# Fitting a nanobody to a helical face of mobile mystery protein B

A binder facing a greasy patch with a charged rim has two jobs: cover the nonpolar side chains, and leave the surrounding charges with partners or access to water. The site on mobile mystery protein B, from Hyphomicrobiales, poses this problem, with helices that display methionine, leucine, isoleucine and valine beside arginine, lysine and glutamate. All structures here are computed rather than measured, so every effect on binding is a prediction.

Target sequence: IGIDPVQIGVQLRGLMDDARYWADNNTYSAIEVAVRLHHKLVFIHPFPNGNGRHARIMADVVLEKIYGAEPIDWTSGSNLQKMSERRAAYIAALKAADNYDLEPMLAFVGPGVS

Starting nanobody: EVQLQASGGGFVQPGGSLRLSCAASGSTDSILFIGWFRQAPGKEREFVSAIGLGRSGKSYYADSVKGRFTISRDNSKNTVYLQMNSLRAEDTATYYCAPTLLPFSGDVYGYWGQGTQVTVSS

Predicted structure:
């Protein structure tokens, strides 16, 4: 039934530790850190609903606060016709990340990440 | 370690206003948001509002308080404020501020502190 509620708090605190470690050691680019944290939060799945929204908000604050960078344009400036395609691409990128392939999510968030 | 202290509660009539303060001491490096939560007797603690600690300072609100409450941050005083207008009896609760990694969820760092009591009564 998912992660034990006690373990959710531990896992969420671990995300921040990961972000700080990666930033201190220049392990990944800012965008790659954001993508990794976003996916880990979605995977932890701390809420019945809204996990994607929380994960996107968290990633953007990490970019702003830790890296001094601009937040991700998760909509990519999309109009309504492109929003269903973008949602499908987002879901596919999450599934790829569940199988340890972050390349689709990196492509999803923008061309400057590759 | 960050320490957050909530204050500014009191008694107020319906329609009145109060401003709560959440003073931070210590480093905020390990947190992403400061949030306000409230708990009425016999009820679960619920999210009220949060503000991101990034440069943009984006604010988030529970639907029940949108348009009536405003969260803000004064970086020079390391303090977050919750301006509560048009208060109603159902806003009566103990209000807590807490550091969070998620804007709409409860505290992931454990302790909530004493909180500050807001009582809205005619």
């Amino acid at each position: 039934i998912g992660i034990d509620p006690v373990q959710i708090g531990v896992q969420l605190r671990g995300l921040m530790d990961d972000a700080r470690y990666w930033a201190d050691n220049n392990t990944y680019s800012a965008i790659e850190v954001a993508v990794r944290l976003h996916h880990k939060l979605v995977f932890i799945h701390p809420f019945p609903n809204g996990n994607g929204r929380h994960a996107r908000i968290m990633a953007d604050v990490v970019l702003e606060k830790i890296y001094g960078a601009e937040p991700i344009d998760w909509t990519s400036g999309s109009n309504l016709q492109k929003m269903s395609e973008r949602r499908a691409a987002y879901i596919a990128a999450l599934k790829a990340a569940d199988n340890y392939d972050l390349e689709p999510m990196l492509a999803f968030v923008g061309p400057g990440v590759s | 370690e960050v320490q957050l202290q909530a204050s500014g509660g009191g008694f107020v009539q319906p329609g009145g206003s109060l401003r709560l303060s959440c003073a931070a001491s210590g480093s905020t490096d390990s947190i992403l948001f400061i949030g306000w939560f409230r708990q009425a007797p016999g009820k679960e603690r619920e999210f009220v509002s949060a503000i991101g600690l990034g440069r943009s300072g984006k604010s988030y609100y529970a639907d029940s308080v949108k348009g009536r409450f405003t969260i803000s941050r004064d970086n020079s005083k390391n303090t977050v404020y919750l301006q509560m207008n048009s208060l109603r009896a159902e806003d009566t609760a103990t209000y807590y501020c807490a550091p969070t990694l998620l804007p709409f969820s409860g505290d992931v760092y454990g302790y909530w502190g004493q909180g500050t009591q807001v009582t809205v009564s005619s």

Numbering is sequential along each chain. The nanobody uses all three binding loops. CDR1 sets Leu32 and Phe33 on the nonpolar patch, CDR2 meets target Glu64 and Lys65, and CDR3 reaches from target Arg13 to Phe47 and Ile57. Every substitution is in the binder, and each trial is compared with the baseline, the best design so far.

## CDR2 and CDR1 around target Lys65

What happens when R55N in CDR2 is combined with P103M in CDR3?

The pair scores below the baseline. Binder Arg55 only grazes target Glu64 and Gly68, while binder Pro103 rests against target His54 and Ile57. Exchanging a rigid ring for a long, flexible methionine could unsettle CDR3, but the variant has no reliable pose, and the two substitutions cannot be judged separately.

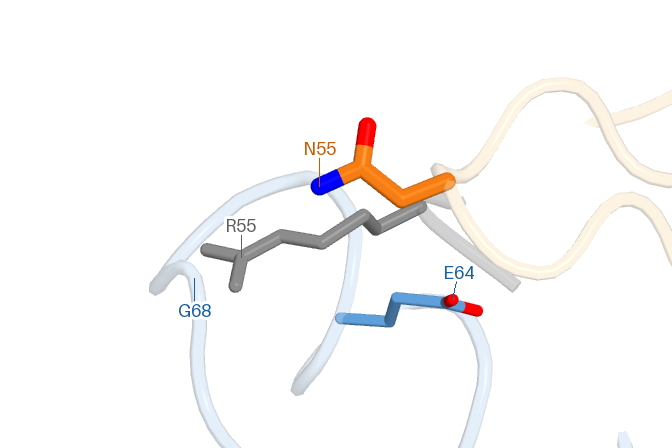
R55N is shown with target Glu64 and Gly68, with the old side chain in gray, the new one in orange and target residues in blue. Each close-up shows one of several predicted models, with close polar atoms joined by dashes; only those that persist from model to model count as bonds in the text.

How does G54L, which gives a CDR2 glycine a side chain, affect the design?

It is predicted to diminish binding. Binder Gly54 lies just within reach of target Val61, Glu64 and Lys65, and the leucine variant cannot be placed with confidence. The loop may need glycine's small size or its backbone freedom.

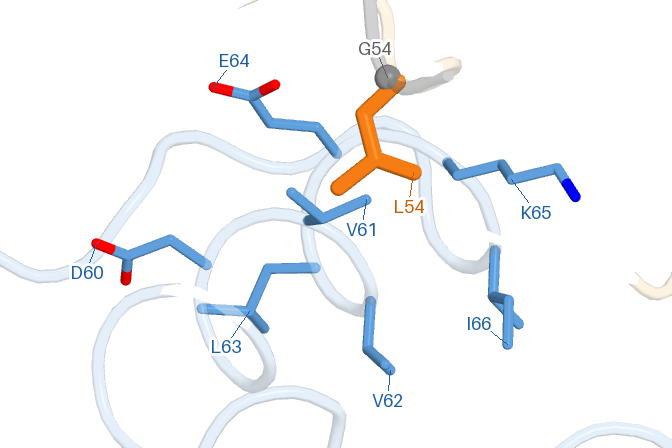
G54L is laid onto the baseline pose beside target residues Asp60 through Ile66.

What does T28V do in CDR1?

It scores about level with the baseline and is not kept. Binder Thr28 makes a backbone hydrogen bond with target Lys65, and Val28 does the same. Valine has nearly threonine's shape, with a methyl in place of the hydroxyl, so that hydroxyl appears dispensable here.

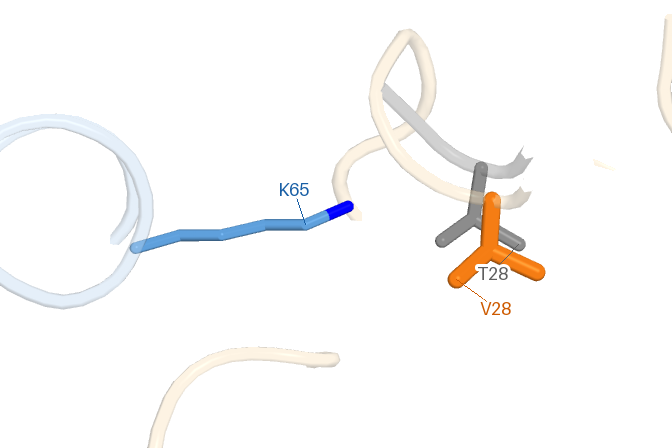
T28V is shown beside target Lys65.

How does the design respond to L32V, which shortens a nonpolar CDR1 side chain?

It underperforms in silico. Binder Leu32 sits among target Met16, Met58, Val61 and Val62, in the middle of the greasy patch. With valine, no dependable pose emerges. A side chain one carbon shorter probably cannot reach across this surface as well.

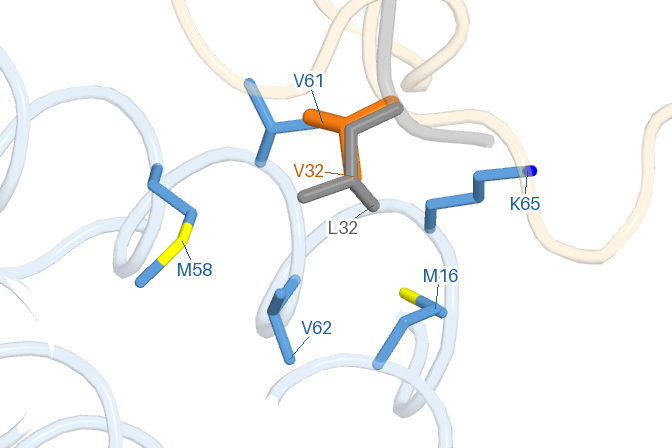
L32V is overlaid on the baseline pose with target Met16, Met58, Val61, Val62 and Lys65.

What follows from I31K in CDR1 together with S56G in CDR2?

The variant scores below the baseline. Binder Ile31 has a backbone hydrogen bond with target Lys65, and binder Ser56 bonds to target Glu64 through both backbone and side chain. The new lysine may bring like charges together, while glycine removes a hydrogen-bonding hydroxyl. Either could matter, and the modelled complex is too uncertain to distinguish them.

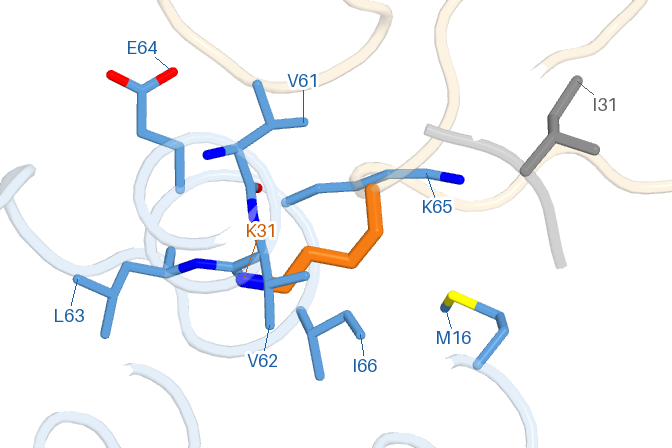
I31K is laid onto the baseline pose near target Met16 and Val61 through Ile66.

## CDR3 and the nonpolar patch

How do L53S in CDR2 and Y109L in CDR3 fare together?

They are predicted to diminish binding. Binder Leu53 lies against target Lys65, and binder Tyr109 against target Arg13. Although charged, lysine and arginine have long hydrocarbon stems that large side chains can cover. Both substitutions plausibly reduce that cover, though there is no trustworthy pose to confirm it.

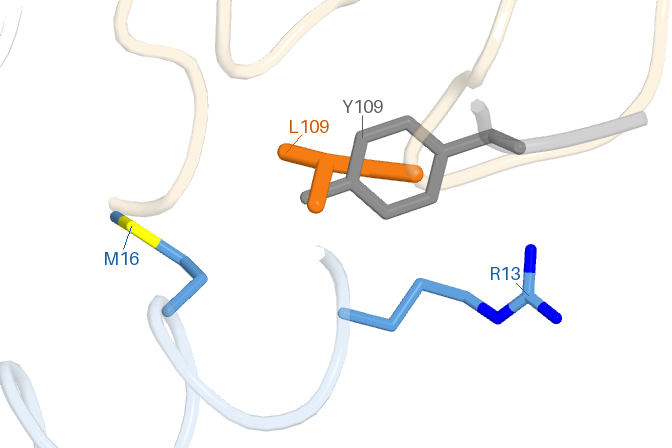
Y109L is shown with target Arg13 and Met16.

What is the effect of V108E, which adds an acid to CDR3?

It is predicted to boost binding, and the variant becomes the baseline. Binder Glu108 keeps valine's backbone hydrogen bond with target Arg13 and adds contact with target Leu12, while binder Asp107 now meets target Pro5. Glutamate's longer reach may explain the gain. A negative charge near an arginine could also help, but no salt bridge appears.

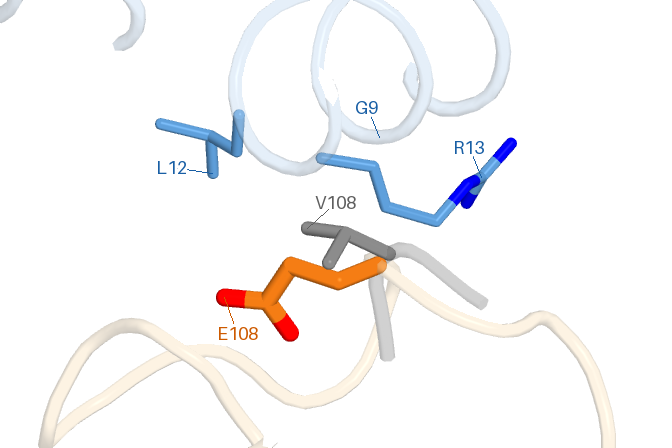
V108E is shown with target Gly9, Leu12 and Arg13.

What happens with L32W in CDR1 and P103S in CDR3?

The pair scores far above the baseline, and both substitutions are carried forward with Glu108. Binder Trp32 retains leucine's contacts with target Met16, Val61 and Val62 and extends to Arg20, Lys65 and Ile66. It leaves target Met58, which binder Phe33 picks up. The broad indole ring seems suited to covering both the patch and its rim.

CDR3 also rearranges. Binder Ser103 touches target Phe47, whereas proline lies on His54 and Ile57. Binder Leu101 gains a backbone hydrogen bond with target His54, and binder Leu102 leaves target Leu12, Leu41 and Phe47. Removing proline may let the loop settle differently, but neither substitution can be credited alone.

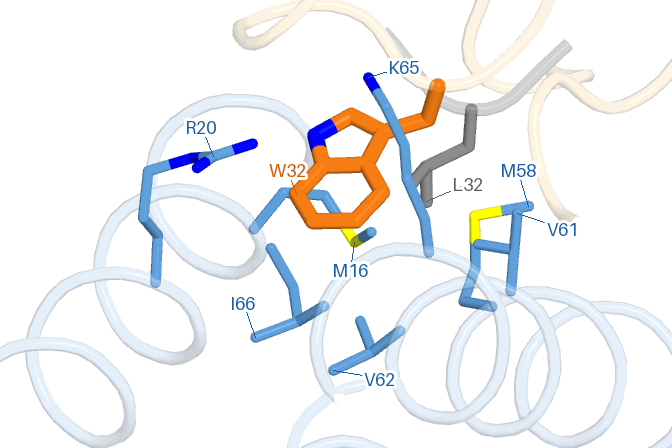
L32W is shown among target Met16, Arg20, Met58, Val61, Val62, Lys65 and Ile66.

How does a tryptophan fare in CDR3, as L102W?

It scores far below the baseline. Binder Leu102 now rests on target Met58, and enlarging it leaves the nanobody without a credible placement. The likely reading is that this part of the loop has too little room for an indole.

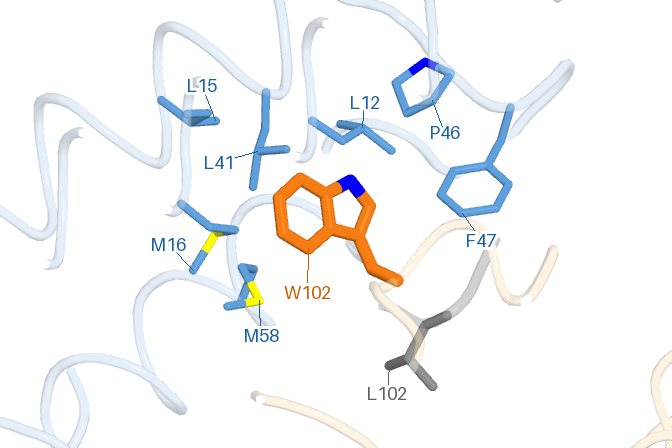
L102W is shown with target Leu12, Leu15, Met16, Leu41, Pro46, Phe47 and Met58.

## The Arg20 and Lys65 rim and the middle of CDR3

What do D29N in CDR1 and G54K in CDR2 do together?

They are predicted to diminish binding sharply. Binder Asp29 makes backbone hydrogen bonds with target Arg20 and Lys65, while binder Gly54 still skirts target Val61, Glu64 and Lys65. Removing an acid and adding a base could be unfavorable beside this positive rim, and position 54 may again resist a side chain. With no reliable pose, both ideas remain inferences.

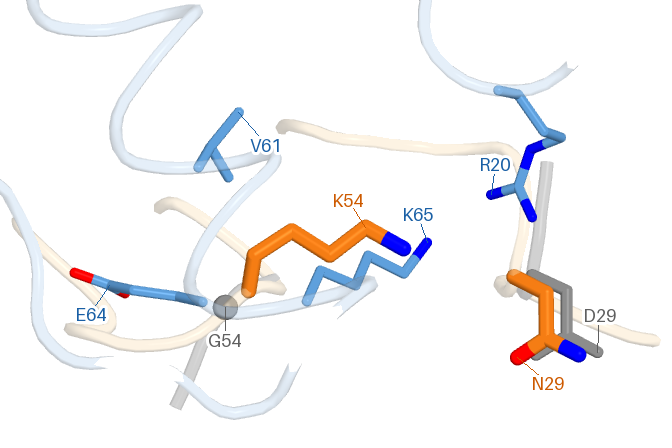
G54K and D29N are laid onto the baseline pose with target Arg20, Val61, Glu64 and Lys65.

How does T28V in CDR1 fare alongside S103V in CDR3?

The pair scores far below the baseline. This time binder Val28 loses the backbone bond with target Lys65, and binder Val103 leaves target Phe47 to merely brush His54. Binder Phe104 reaches target Phe47 instead, but binder Leu53 and Leu102 lose their packing, and Ser56 its backbone bond. Since T28V alone is neutral on the starting design, suspicion falls on the branched valine at 103, although the changed baseline leaves room for doubt.

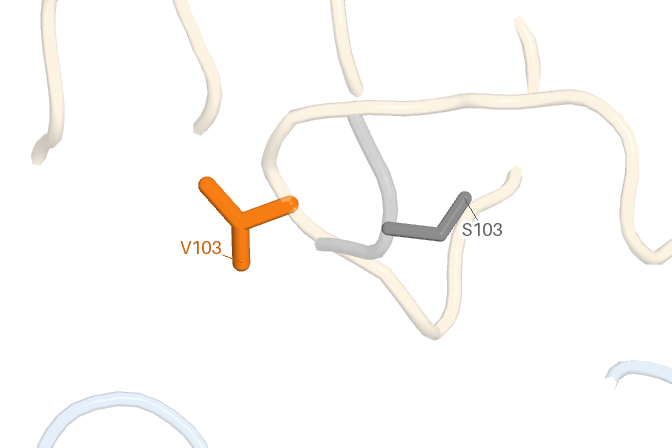
S103V is shown with the old binder laid onto the new pose.

What if CDR1 and CDR2 each take a tyrosine, as D29Y and G54Y?

The variant underperforms in silico. Binder Tyr29 lies against target Arg20 and hydrogen-bonds to it, replacing aspartate's backbone bonds, and binder Tyr54 presses on target Val61 and Glu64. However, binder Thr28 loses its bond with target Lys65, binder Leu53 trades packing on that lysine for a backbone bond, and binder Phe33 leaves target Ile57. The rings find room, apparently at the expense of the surrounding fit.

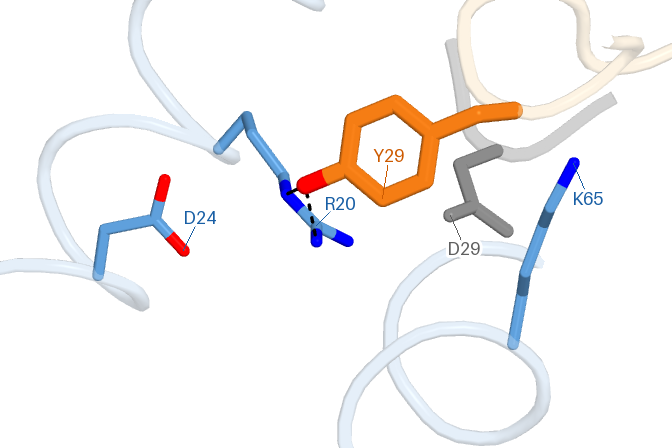
D29Y is shown with target Arg20, Asp24 and Lys65.

What comes of the neighboring CDR3 substitutions L101V and L102M?

They are predicted to diminish binding. Binder Val101 keeps leucine's contacts with target Leu12, Met16 and His54 but exchanges Arg13 for Met58. Binder Met102 stays on target Met58 and adds a backbone bond with His54, while binder Ser103 loses target Phe47. The lost contacts may outweigh the new ones, even though both side chains remain nonpolar.

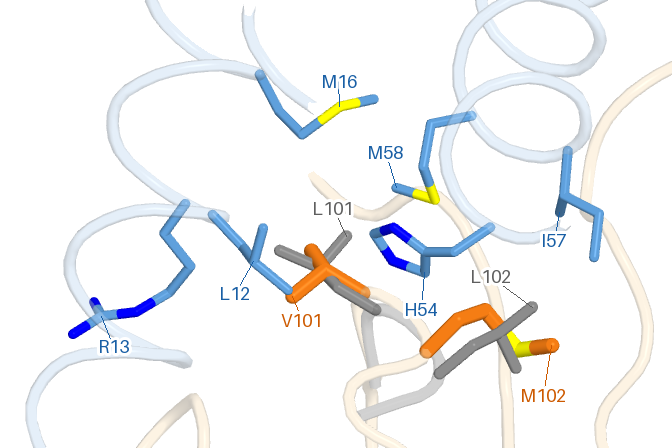
L101V and L102M are shown with target Leu12, Arg13, Met16, His54, Ile57 and Met58.

How does the design respond to D29L in CDR1 with L101I in CDR3?

It scores below the baseline. Binder Leu29 preserves the backbone bonds with target Arg20 and Lys65, and binder Ile101 keeps all of leucine's partners and adds target Met58. The contacts do not explain the drop. Losing an acid near the positive rim is one possible cause, and isoleucine's branching near the backbone is another.

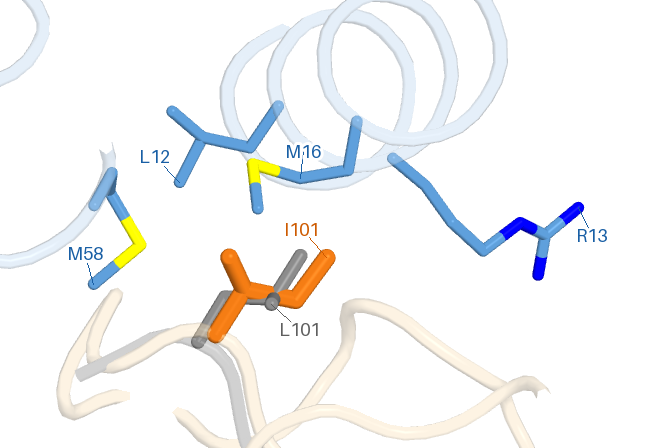
L101I is shown with target Leu12, Arg13, Met16 and Met58.

What is the effect of T28D, which adds an acid to CDR1?

It underperforms heavily in silico. Binder Thr28 holds target Lys65 through a backbone bond, and the aspartate variant has no convincing pose. A nearby lysine does not guarantee a salt bridge: the short carboxylate may be poorly placed to pair with it, or may disturb the loop.

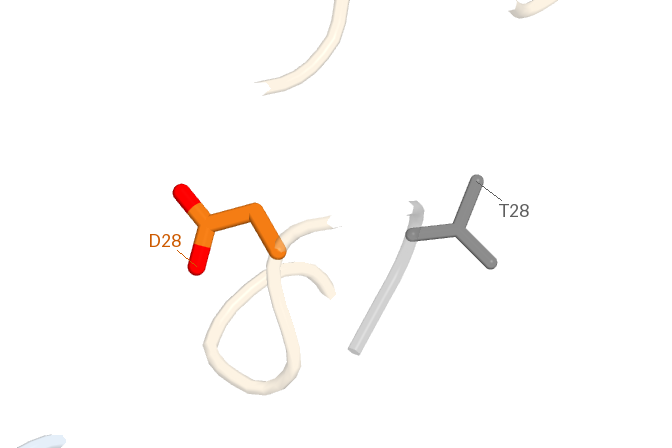
T28D is shown with the variant laid onto the baseline pose.

## The edges near target Glu70 and Pro5

What follows from R55S in CDR2 with S103P, which returns proline to CDR3?

The pair is predicted to diminish binding greatly. In this baseline, binder Arg55 bonds to the backbone of target Gly68 and forms a salt bridge with Glu70, whereas serine only grazes Glu64. Binder Pro103 returns to target Ile57, and binder Leu102 to target Phe47 and His54. Binder Phe33 loses target Met58, and binder Ser56 and Leu101 lose their backbone bonds. Proline seems to pull CDR3 toward its starting arrangement, though this trial cannot separate the substitutions.

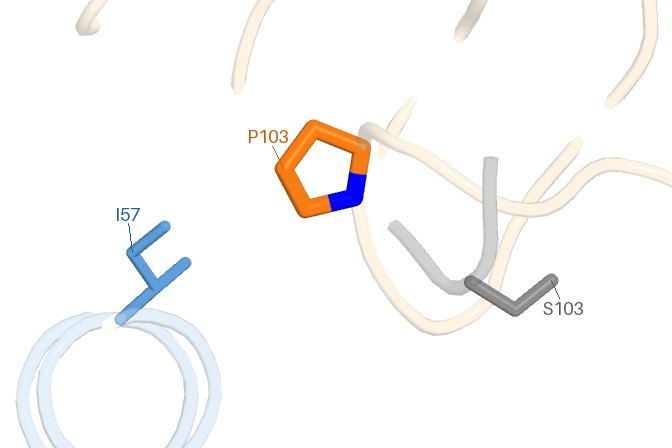
S103P is shown beside target Ile57, with the old binder laid onto the new pose.

What does R55V do on its own in CDR2?

It scores about the same as the baseline and is not kept. Binder Val55 gives up the bonds with target Gly68 and Glu70 and scarcely reaches Glu64. An exposed salt bridge often adds little, because water competes for both charges. This suggests that proline accounts for much of the previous trial's loss.

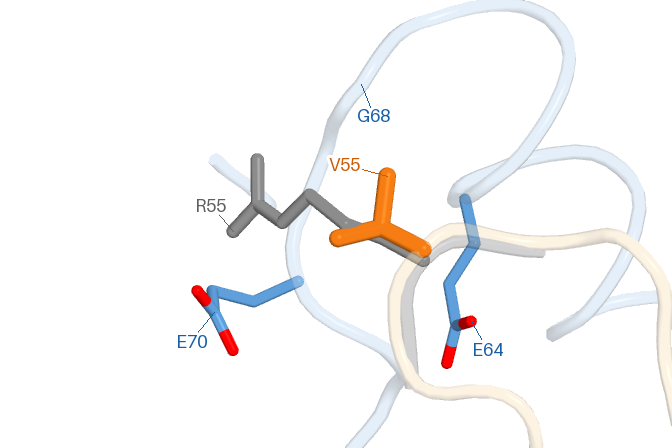
R55V is shown with target Glu64, Gly68 and Glu70.

How does D107N, which turns a CDR3 acid into an amide, affect the design?

Predicted binding is essentially unchanged, and the baseline stays. Binder Asp107 now only brushes target Pro5, as does asparagine, so the charge here appears to matter little.

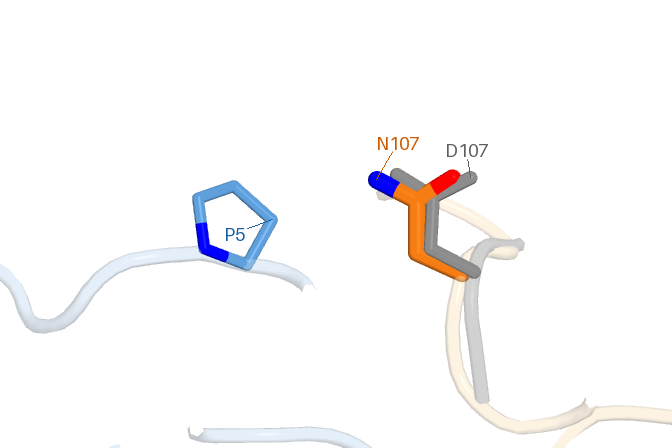
D107N is shown beside target Pro5.

## The whole interface

The best design carries L32W, P103S and V108E. It scores far above the starting nanobody, and its interface is predicted with moderate confidence.

Final nanobody: EVQLQASGGGFVQPGGSLRLSCAASGSTDSIWFIGWFRQAPGKEREFVSAIGLGRSGKSYYADSVKGRFTISRDNSKNTVYLQMNSLRAEDTATYYCAPTLLSFSGDEYGYWGQGTQVTVSS

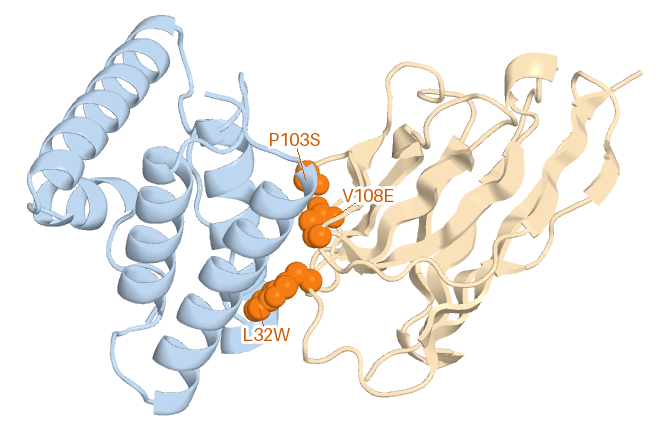
The final complex is shown with the target in pale blue, the binder in pale orange and the L32W, P103S and V108E side chains as orange spheres.

The predictions favor a binder that covers the nonpolar patch with aromatic Trp32 and Phe33 and with leucines at 101 and 102. They favor small Ser103 alongside Trp32, and Glu108 and Tyr109 beside target Arg13. Along the rim, the preferred design holds target Arg20 and Lys65 through backbone bonds from CDR1, lays Leu53 on that lysine, and hydrogen-bonds Ser56 to target Glu64. The charges at binder positions 55 and 107 appear optional.

The predictions argue against shortening binder residue 32, enlarging 102 to tryptophan, placing aspartate at 28 or giving Gly54 a bulky side chain. Less directly, because the evidence comes from paired substitutions, they favor keeping Asp29 and avoiding proline or valine at 103.